A binder at this site has to deal with mixed chemistry: greasy side chains lie among charged and amide groups, spread over helices, strands and loops. Covering the former releases ordered water, but burying the latter without a partner costs energy.

The target is a RimJ/RimL family protein N-acetyltransferase from Bacteroidota, possibly just one domain of it: MITLQPFEEEDFQRLISWLDNEELLVQFGGPLFSFPLTSAQLQNYKNDKSRLSFKVISLPDQEVIGHAELFPSDEEKTIKICRVLIGAETKRGQGSGQQVINELLKISFLQLGKEKVELNVYDWNTNAIKCYEKAGFILNANKTSQMVIKGNTWTAVNMSIDKQHWI

The starting binder is a nanobody (VHH): QVQLQESGGGLVQPGGSLRLSCAASGRTFSNAFMSWFRQAPGKEREFVAVAYGSGGQTFYADSVQGRFTVSRDDAKNTVYLQMNSLKPEDTAVYYCAIFDSLVARSDADYWGQGTQVTVSS

The predicted pose of the binder on its target:
């Protein structure tokens, strides 16, 4: 079981410690950050008032184990899930990522009044795609983007879920 | 026992301003999502604004962005909604809502009774 609380300055060093190599940082934040990640960069990240950023807490032991974010979409009544990370190595593979997605959907649909939630995921990340499919997300084949990372082309695919199909 | 009390509603002309207050009692809500919702006649309750976190993070419905400002005073356990440039479509009952920082529910933990805002010439 997990819960979400506001991401605050006290969490900066922990997040920096989880993103300790350039490839992980690019996967987490795309062009938003430059390696090495710094507190100054996270202050700028937090200063974007339109962004809802969270720390992920494991309820049995109350350990901070991850990060998550909701960011506005250009599409009306739609919000994006961004930058989901389970940083605590001992908590990976225990369904924590799926629990985070479920909590973000509750916030989006029930608290923020959104009717659709979307995300982008790299097509090679089959575990994340399976996680999102279990939560009810569907693939939007017409919405892709590409970037070149260290000479390799990475393709991100869009997935979404409508409130009507959420339960 | 937690209670939420809205105040500051009333009748105002288009282009006018109102400031709503919601005082919470019974416990403090330092990590909570302190939110405003509204319900116009014949419509579903809709999100307006939320204030959360120590950094003053706020989020607004598209229809009120740039006109409304949400803020909170944690010492007074109170959330405010400053409504400027009011339009007839802003007419609704406005509700204060609190979602606990331990978000595990499908509905707000606490709701106020509502305060009427009417924008009419």
């Amino acid at each position: 079981m997990i819960t979400l609380q506001p991401f605050e300055e006290e969490d900066f060093q922990r997040l920096i410690s989880w993103l300790d190599n350039e490839e992980l940082l690019v996967q987490f934040g795309g062009p938003l950050f430059s390696f090495p990640l710094t507190s100054a960069q996270l202050q700028n990240y937090k200063n974007d008032k339109s962004r809802l950023s969270f720390k992920v807490i494991s309820l049995p032991d109350q350990e901070v184990i991850g990060h998550a974010e909701l960011f506005p979409s250009d599409e009306e009544k739609t919000i994006k899930i961004c930058r989901v990370l389970i940083g605590a190595e001992t908590k990976r593979g225990q369904g924590s990522g799926q629990q985070v997605i479920n909590e973000l959907l509750k916030i989006s649909f029930l608290q923020l009044g959104k009717e659709k939630v979307e995300l982008n995921v790299y097509d090679w990340n089959t575990n994340a795609i399976k996680c999102y499919e279990k939560a009810g997300f569907i693939l939007n084949a017409n919405k892709t983007s590409q970037m070149v990372i260290k000479g390799n082309t990475w393709t991100a695919v869009n997935m979404s879920i409508d409130k009507q199909h959420w339960i | 026992q937690v209670q939420l009390q809205e105040s500051g509603g009333g009748l105002v002309q288009p282009g006018g301003s109102l400031r709503l207050s919601c005082a919470a009692s019974g416990r403090t809500f330092s990590n909570a999502f302190m939110s405003w919702f509204r319900q116009a006649p014949g419509k579903e309750r809709e999100f307006v604004a939320v204030a959360y976190g120590s950094g003053g993070q706020t989020f607004y419905a598209d229809s009120v962005q740039g006109r409304f400002t949400v803020s909170r005073d944690d010492a007074k356990n109170t959330v405010y909604l400053q409504m400027n440039s009011l339009k007839p479509e802003d007419t609704a009952v406005y509700y204060c809502a609190i979602f606990d920082s331990l978000v595990a529910r499908s509905d707000a933990d606490y709701w106020g009774q509502g305060t009427q805002v009417t924008v009419s010439s």

Every structure and binding outcome here is computed, not measured. Numbering runs sequentially along each chain, with no antibody scheme. All mutations are in the nanobody, and each mutant is built on and compared with the incumbent, the best design so far.

Phe33Val changes a CDR1 ring that rests against target Phe54 and Gln111. The mutant is predicted to bind worse. The model cannot place it reliably, perhaps because valine is too short to fill the space.

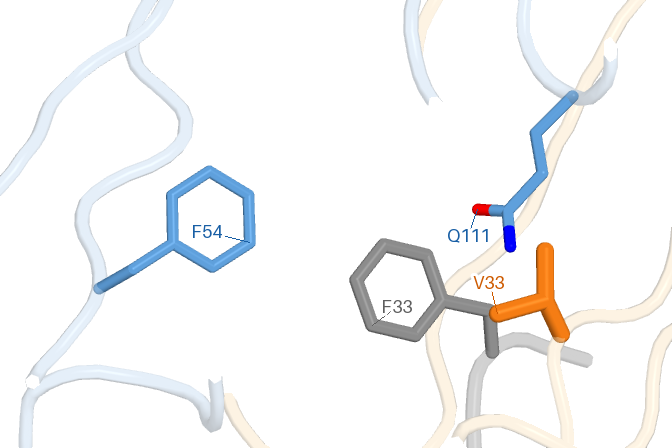
Phe33Val near target Phe54 and Gln111, with the old side chain gray, the new one orange and target residues blue. Throughout, dashed lines are the polar contacts of just the one model drawn; the text goes by what most predictions agree on, which may be fewer bonds.

Phe33Leu/Ser101Pro/Val103Ala/Ala104Gly alters the same ring plus CDR3, where Ser101 hydrogen-bonds through its backbone to target Thr3, Val103 grazes Thr3, and Ala104 brushes target Glu103 and Lys106. Predicted affinity decreases. The pose is uncertain, and no individual mutation can be blamed.

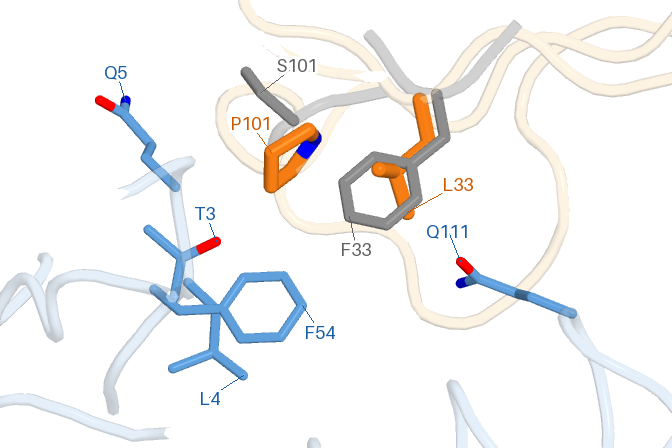
Ser101Pro and Phe33Leu with target Thr3, Leu4, Gln5, Phe54 and Gln111.

Val50Lys replaces a CDR2 residue in marginal contact with target Leu112. It is inferior by the score. No dependable binding mode emerges, plausibly because a long, charged chain is hard to accommodate beside a leucine.

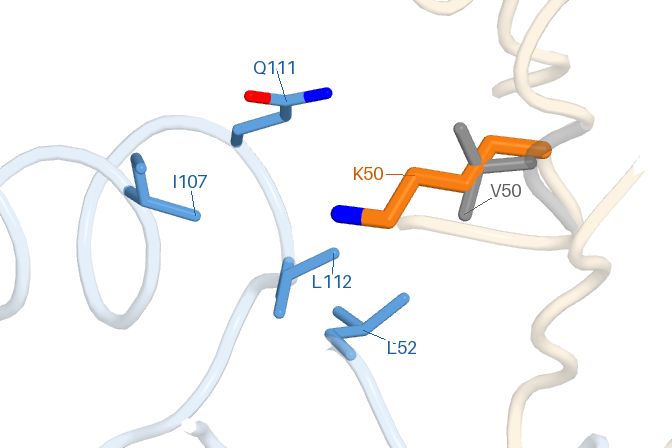
Val50Lys, overlaid on the earlier design's pose, with target Leu52, Ile107, Gln111 and Leu112.

Gln57Tyr swaps a CDR2 amide that hydrogen-bonds to the backbone of target Lys46. The mutant is predicted to bind worse. Its placement is unclear, though a bulky ring may be unable to mimic the flexible glutamine.

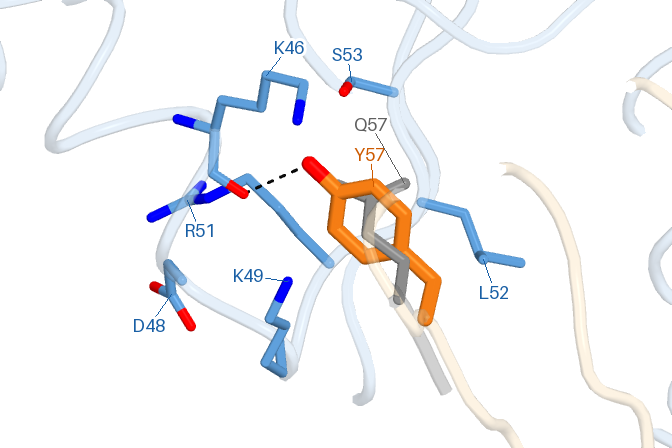
Gln57Tyr with target Lys46, Lys49, Leu52 and Ser53.

Phe59Leu/Val103Ser changes a CDR2 ring lying against target Pro72, Ile79, Leu112 and Lys114, along with the valine near target Thr3. The modelled interface improves, making this the incumbent. Leu59 nestles among target Leu52, Pro72 and Leu112, Gln57 gains contact with target Lys49, and Ser103 has no stable partner. Leucine may fit this hydrophobic patch more comfortably, but the serine could also contribute.

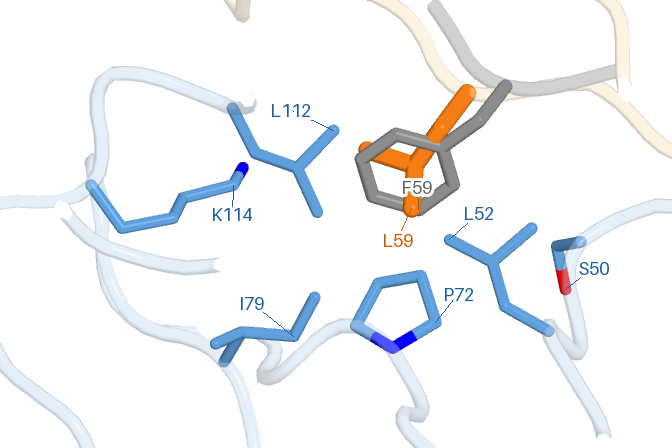
Phe59Leu with target Leu52, Pro72, Ile79, Leu112 and Lys114.

Phe99Tyr/Ser101Pro/Leu102Val/Asp109Gln reworks CDR3. Phe99 leans on target Gln111, Ser101 skims target Thr3, Leu4 and Gln5, Leu102 grazes Thr3, and Asp109 has no regular contact. Predicted affinity increases, and all four mutations carry forward.

Tyr99 keeps its packing and adds a hydrogen bond to target Glu103. Gln109 bonds to target Gln111 and the Pro101 backbone to Thr3, while Val102 stays peripheral. Elsewhere, Val50 settles against target Leu112, and Tyr52 and Gln57 lose bonds to the target backbone. The new polar pairings and a stiffer loop are plausible causes, though they cannot be separated.

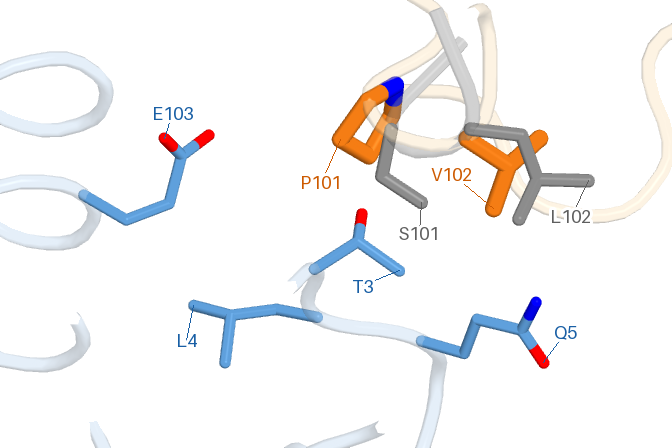
Leu102Val and Ser101Pro with target Thr3, Leu4, Gln5 and Glu103.

Gly53Asn/Gln109Asn adds a side chain to a CDR2 glycine close to target Pro6 and Glu8, and shortens the amide bonded to target Gln111. Predicted affinity is much lower. Asn53 contacts Pro6, but neighbouring Ser54 loses a bond to Glu8, and Asn109 no longer reaches Gln111. Crowding in CDR2, insufficient length at 109, or both could be responsible.

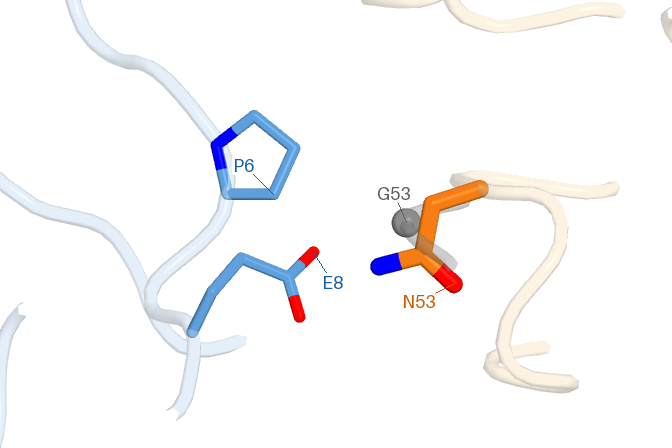
Gly53Asn with target Pro6 and Glu8.

Tyr52Phe/Tyr99Arg changes the CDR2 ring covering target Pro6, Leu52 and Phe54, and the tyrosine engaging target Glu103 and Gln111. The mutant is far inferior by the score. Phe52 retains its neighbours and Arg99 still meets Gln111, but the Glu103 bond disappears despite the complementary charge. That loss may matter, as may the missing hydroxyl at 52.

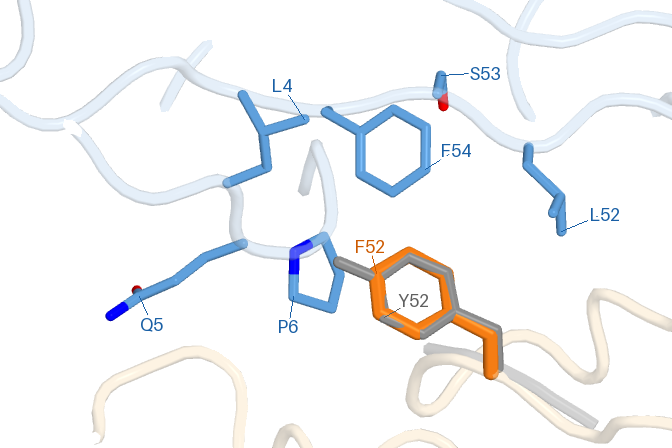
Tyr52Phe with target Pro6, Leu52, Ser53 and Phe54.

Asn31Thr replaces a CDR1 residue sitting against target Pro6. This mutant is predicted to bind better and becomes the incumbent. Threonine touches the same proline, so the contacts do not explain the gain, although its methyl group may suit that nonpolar ring.

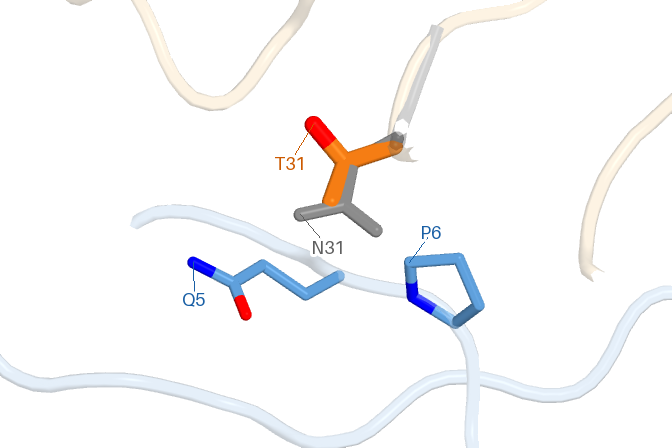
Asn31Thr with target Gln5 and Pro6.

Leu59Asn puts an amide in place of the leucine surrounded by target Ser50, Leu52, Pro72 and Leu112. Predicted affinity decreases sharply. The model finds no convincing pose. Since asparagine is similar in size, polarity in a greasy patch is the likely problem.

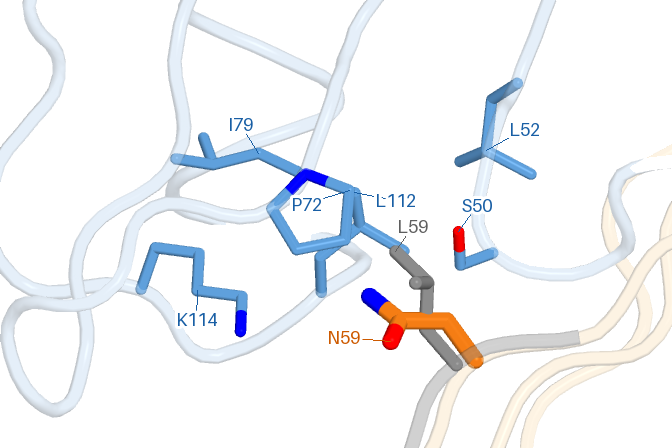
Leu59Asn with target Ser50, Leu52, Pro72 and Leu112.

Phe33Ile/Gln109Thr changes the ring that now contacts target Phe54 and Ile107, and the glutamine bonded to target Gln111. The modelled interface deteriorates. Ile33 keeps only Ile107, Thr109 loses the bond, and Leu59 slips off target Leu112. New contacts from Tyr52 to the target Ser53 backbone and from Tyr99 to Ile107 apparently do not compensate.

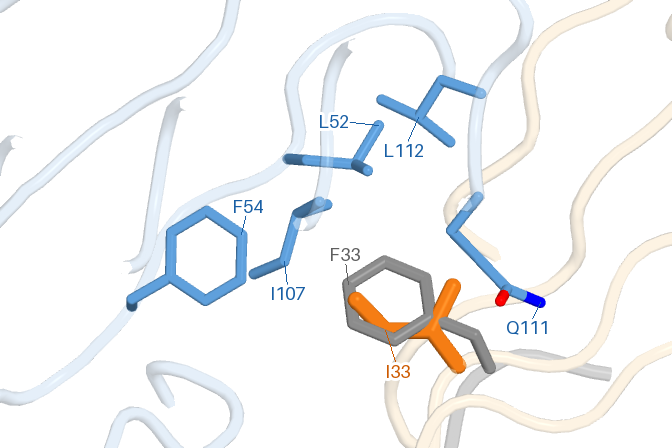
Phe33Ile with target Phe54, Ile107 and Leu112.

Gly56Arg/Tyr99Lys replaces a CDR2 glycine just within reach of target Lys49, and the tyrosine at target Glu103 and Gln111. The mutant is predicted to bind much worse. Its position on the target is unresolved. Repulsion between Arg56 and Lys49 is one possible cause, and loss of the tyrosine is another.

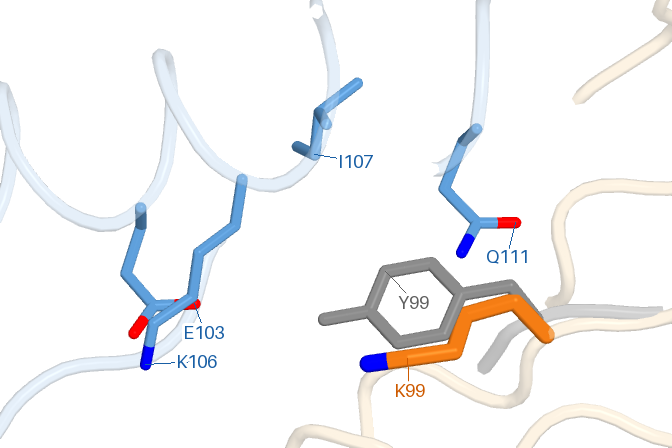
Tyr99Lys with target Glu103, Lys106, Ile107 and Gln111.

Phe33Leu, this time alone, replaces the ring against target Phe54 and Ile107. It is superior by the score and takes over as incumbent. Leu33 retains Ile107, Tyr99 closes onto that residue too, and Pro101 gains packing and a backbone hydrogen bond with target Leu4, although Val102 leaves target Gln5.

Trimming the ring may let CDR3 seat more closely, with leucine offering a reach or shape that β-branched valine and isoleucine lack. The earlier loss with Leu33 presumably reflects its companion mutations or the different background.

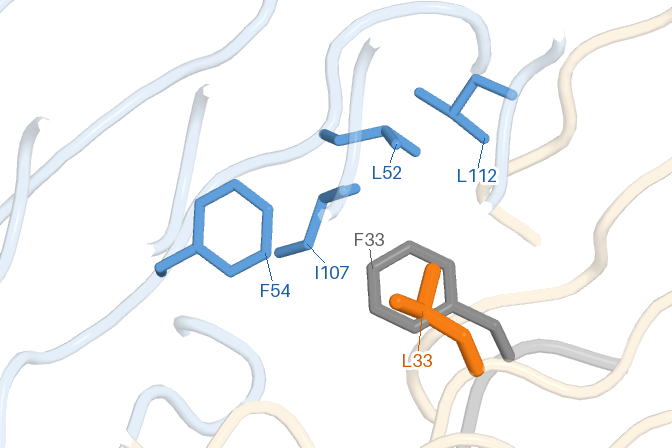
Phe33Leu with target Leu52, Phe54, Ile107 and Leu112.

Thr31Gln/Leu59Gln/Pro101Val/Gln109Leu spans all three CDRs. Thr31 contacts target Gln5 and Pro6, Leu59 fills the hydrophobic patch, and Gln109 bonds to target Gln111. Pro101 bonds to target Thr3 and Leu4 while resting against Leu4, Glu103 and Ile107. Predicted affinity is far lower. No trustworthy pose remains. An amide at 59 is suspect given Leu59Asn, but any of the four could contribute.

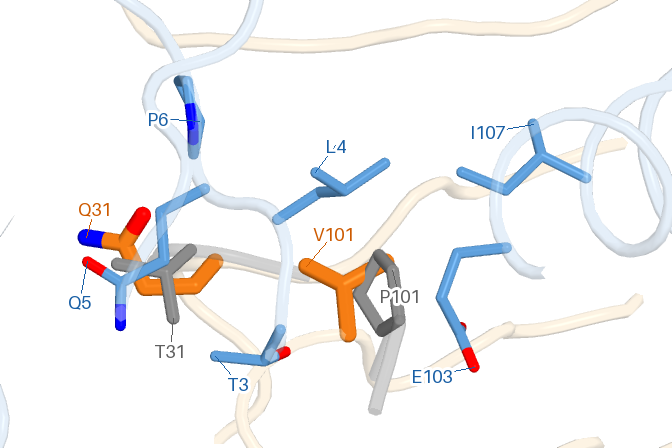
Pro101Val and Thr31Gln with target Thr3, Leu4, Gln5, Pro6, Glu103 and Ile107.

Thr31Ser removes a methyl group from the residue against target Gln5 and Pro6. Predicted affinity decreases. Serine makes only glancing contact with either, and Val102 loses its hold on target Met1 and Glu103. This supports the idea that the methyl supplies useful packing.

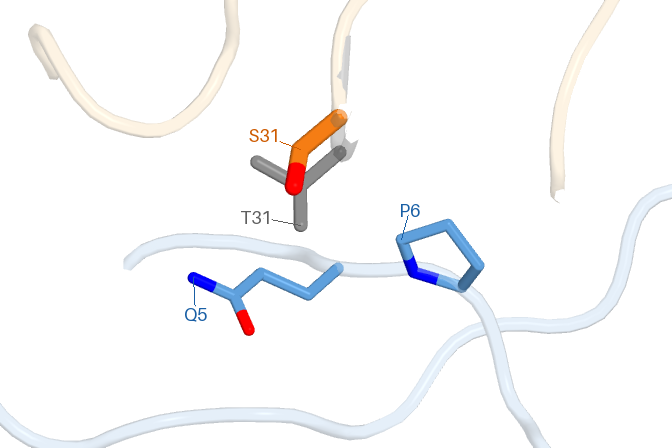
Thr31Ser with target Gln5 and Pro6.

Pro101Thr replaces the proline that links to target Thr3 and Leu4 and lies against target Glu103 and Ile107. The mutant is inferior by the score. Threonine bonds to the Leu4 backbone but gives up the packing. Val102 also loses target Met1 and Glu103, and Ser103 loses its backbone pairing with target Ile2, suggesting that proline holds this whole stretch in shape.

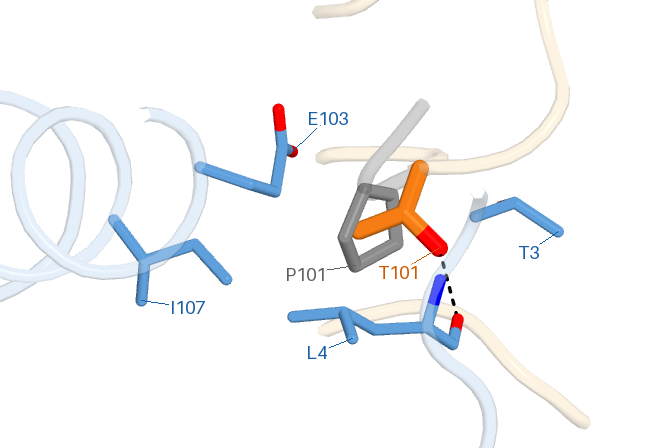
Pro101Thr with target Thr3, Leu4, Glu103 and Ile107.

Tyr52Ile/Tyr99Phe changes the ring over target Pro6, Leu52 and Phe54, and removes the hydroxyl from Tyr99, which now bonds to target Glu103 and Lys106. The modelled interface deteriorates markedly. Ile52 misses Pro6, while Phe99 stays against target Ile107 and Gln111 but loses those bonds. Thr31 and Pro101 also shed contacts. New hydrogen bonds from Ser35, Gln57 and the Phe99 backbone seem not to offset this, and either mutation could be responsible.

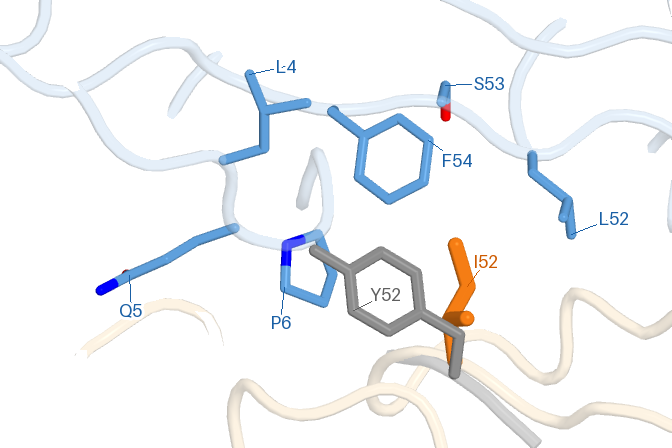
Tyr52Ile with target Pro6, Leu52, Ser53 and Phe54.

The best design overall carries Asn31Thr/Phe33Leu/Phe59Leu/Phe99Tyr/Ser101Pro/Leu102Val/Val103Ser/Asp109Gln. It is predicted to bind far better than the start, with a confidently modelled interface.

Its sequence is: QVQLQESGGGLVQPGGSLRLSCAASGRTFSTALMSWFRQAPGKEREFVAVAYGSGGQTLYADSVQGRFTVSRDDAKNTVYLQMNSLKPEDTAVYYCAIYDPVSARSDAQYWGQGTQVTVSS

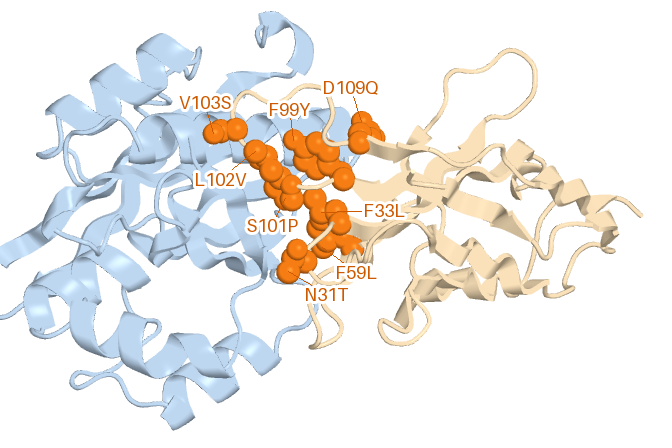
The final complex, with the target pale blue, the binder pale orange and side chains that differ from the start as orange spheres.

For this target, the predictions favor nonpolar side chains over the greasy surfaces: Leu59 among target Leu52, Pro72 and Leu112, Val50 beside Leu112, Leu33 against target Ile107, and the methyl-bearing Thr31 at target Pro6. They also favor Pro101, which appears to hold CDR3 in backbone pairing with the target's N-terminal strand, and a flexible Gln57 in CDR2.

Less certainly, because they were never changed alone, they favor Tyr52 over target Pro6, Leu52 and Phe54, Tyr99 bonding to target Glu103 and Lys106, and Gln109 reaching target Gln111.

They argue against amides at 59, lysine at 50, tyrosine at 57 and β-branched residues at 33. Mutants with a positive charge at 99, a shorter polar residue at 109, or side chains added to Gly53 or Gly56 also fare worse, though always alongside other mutations.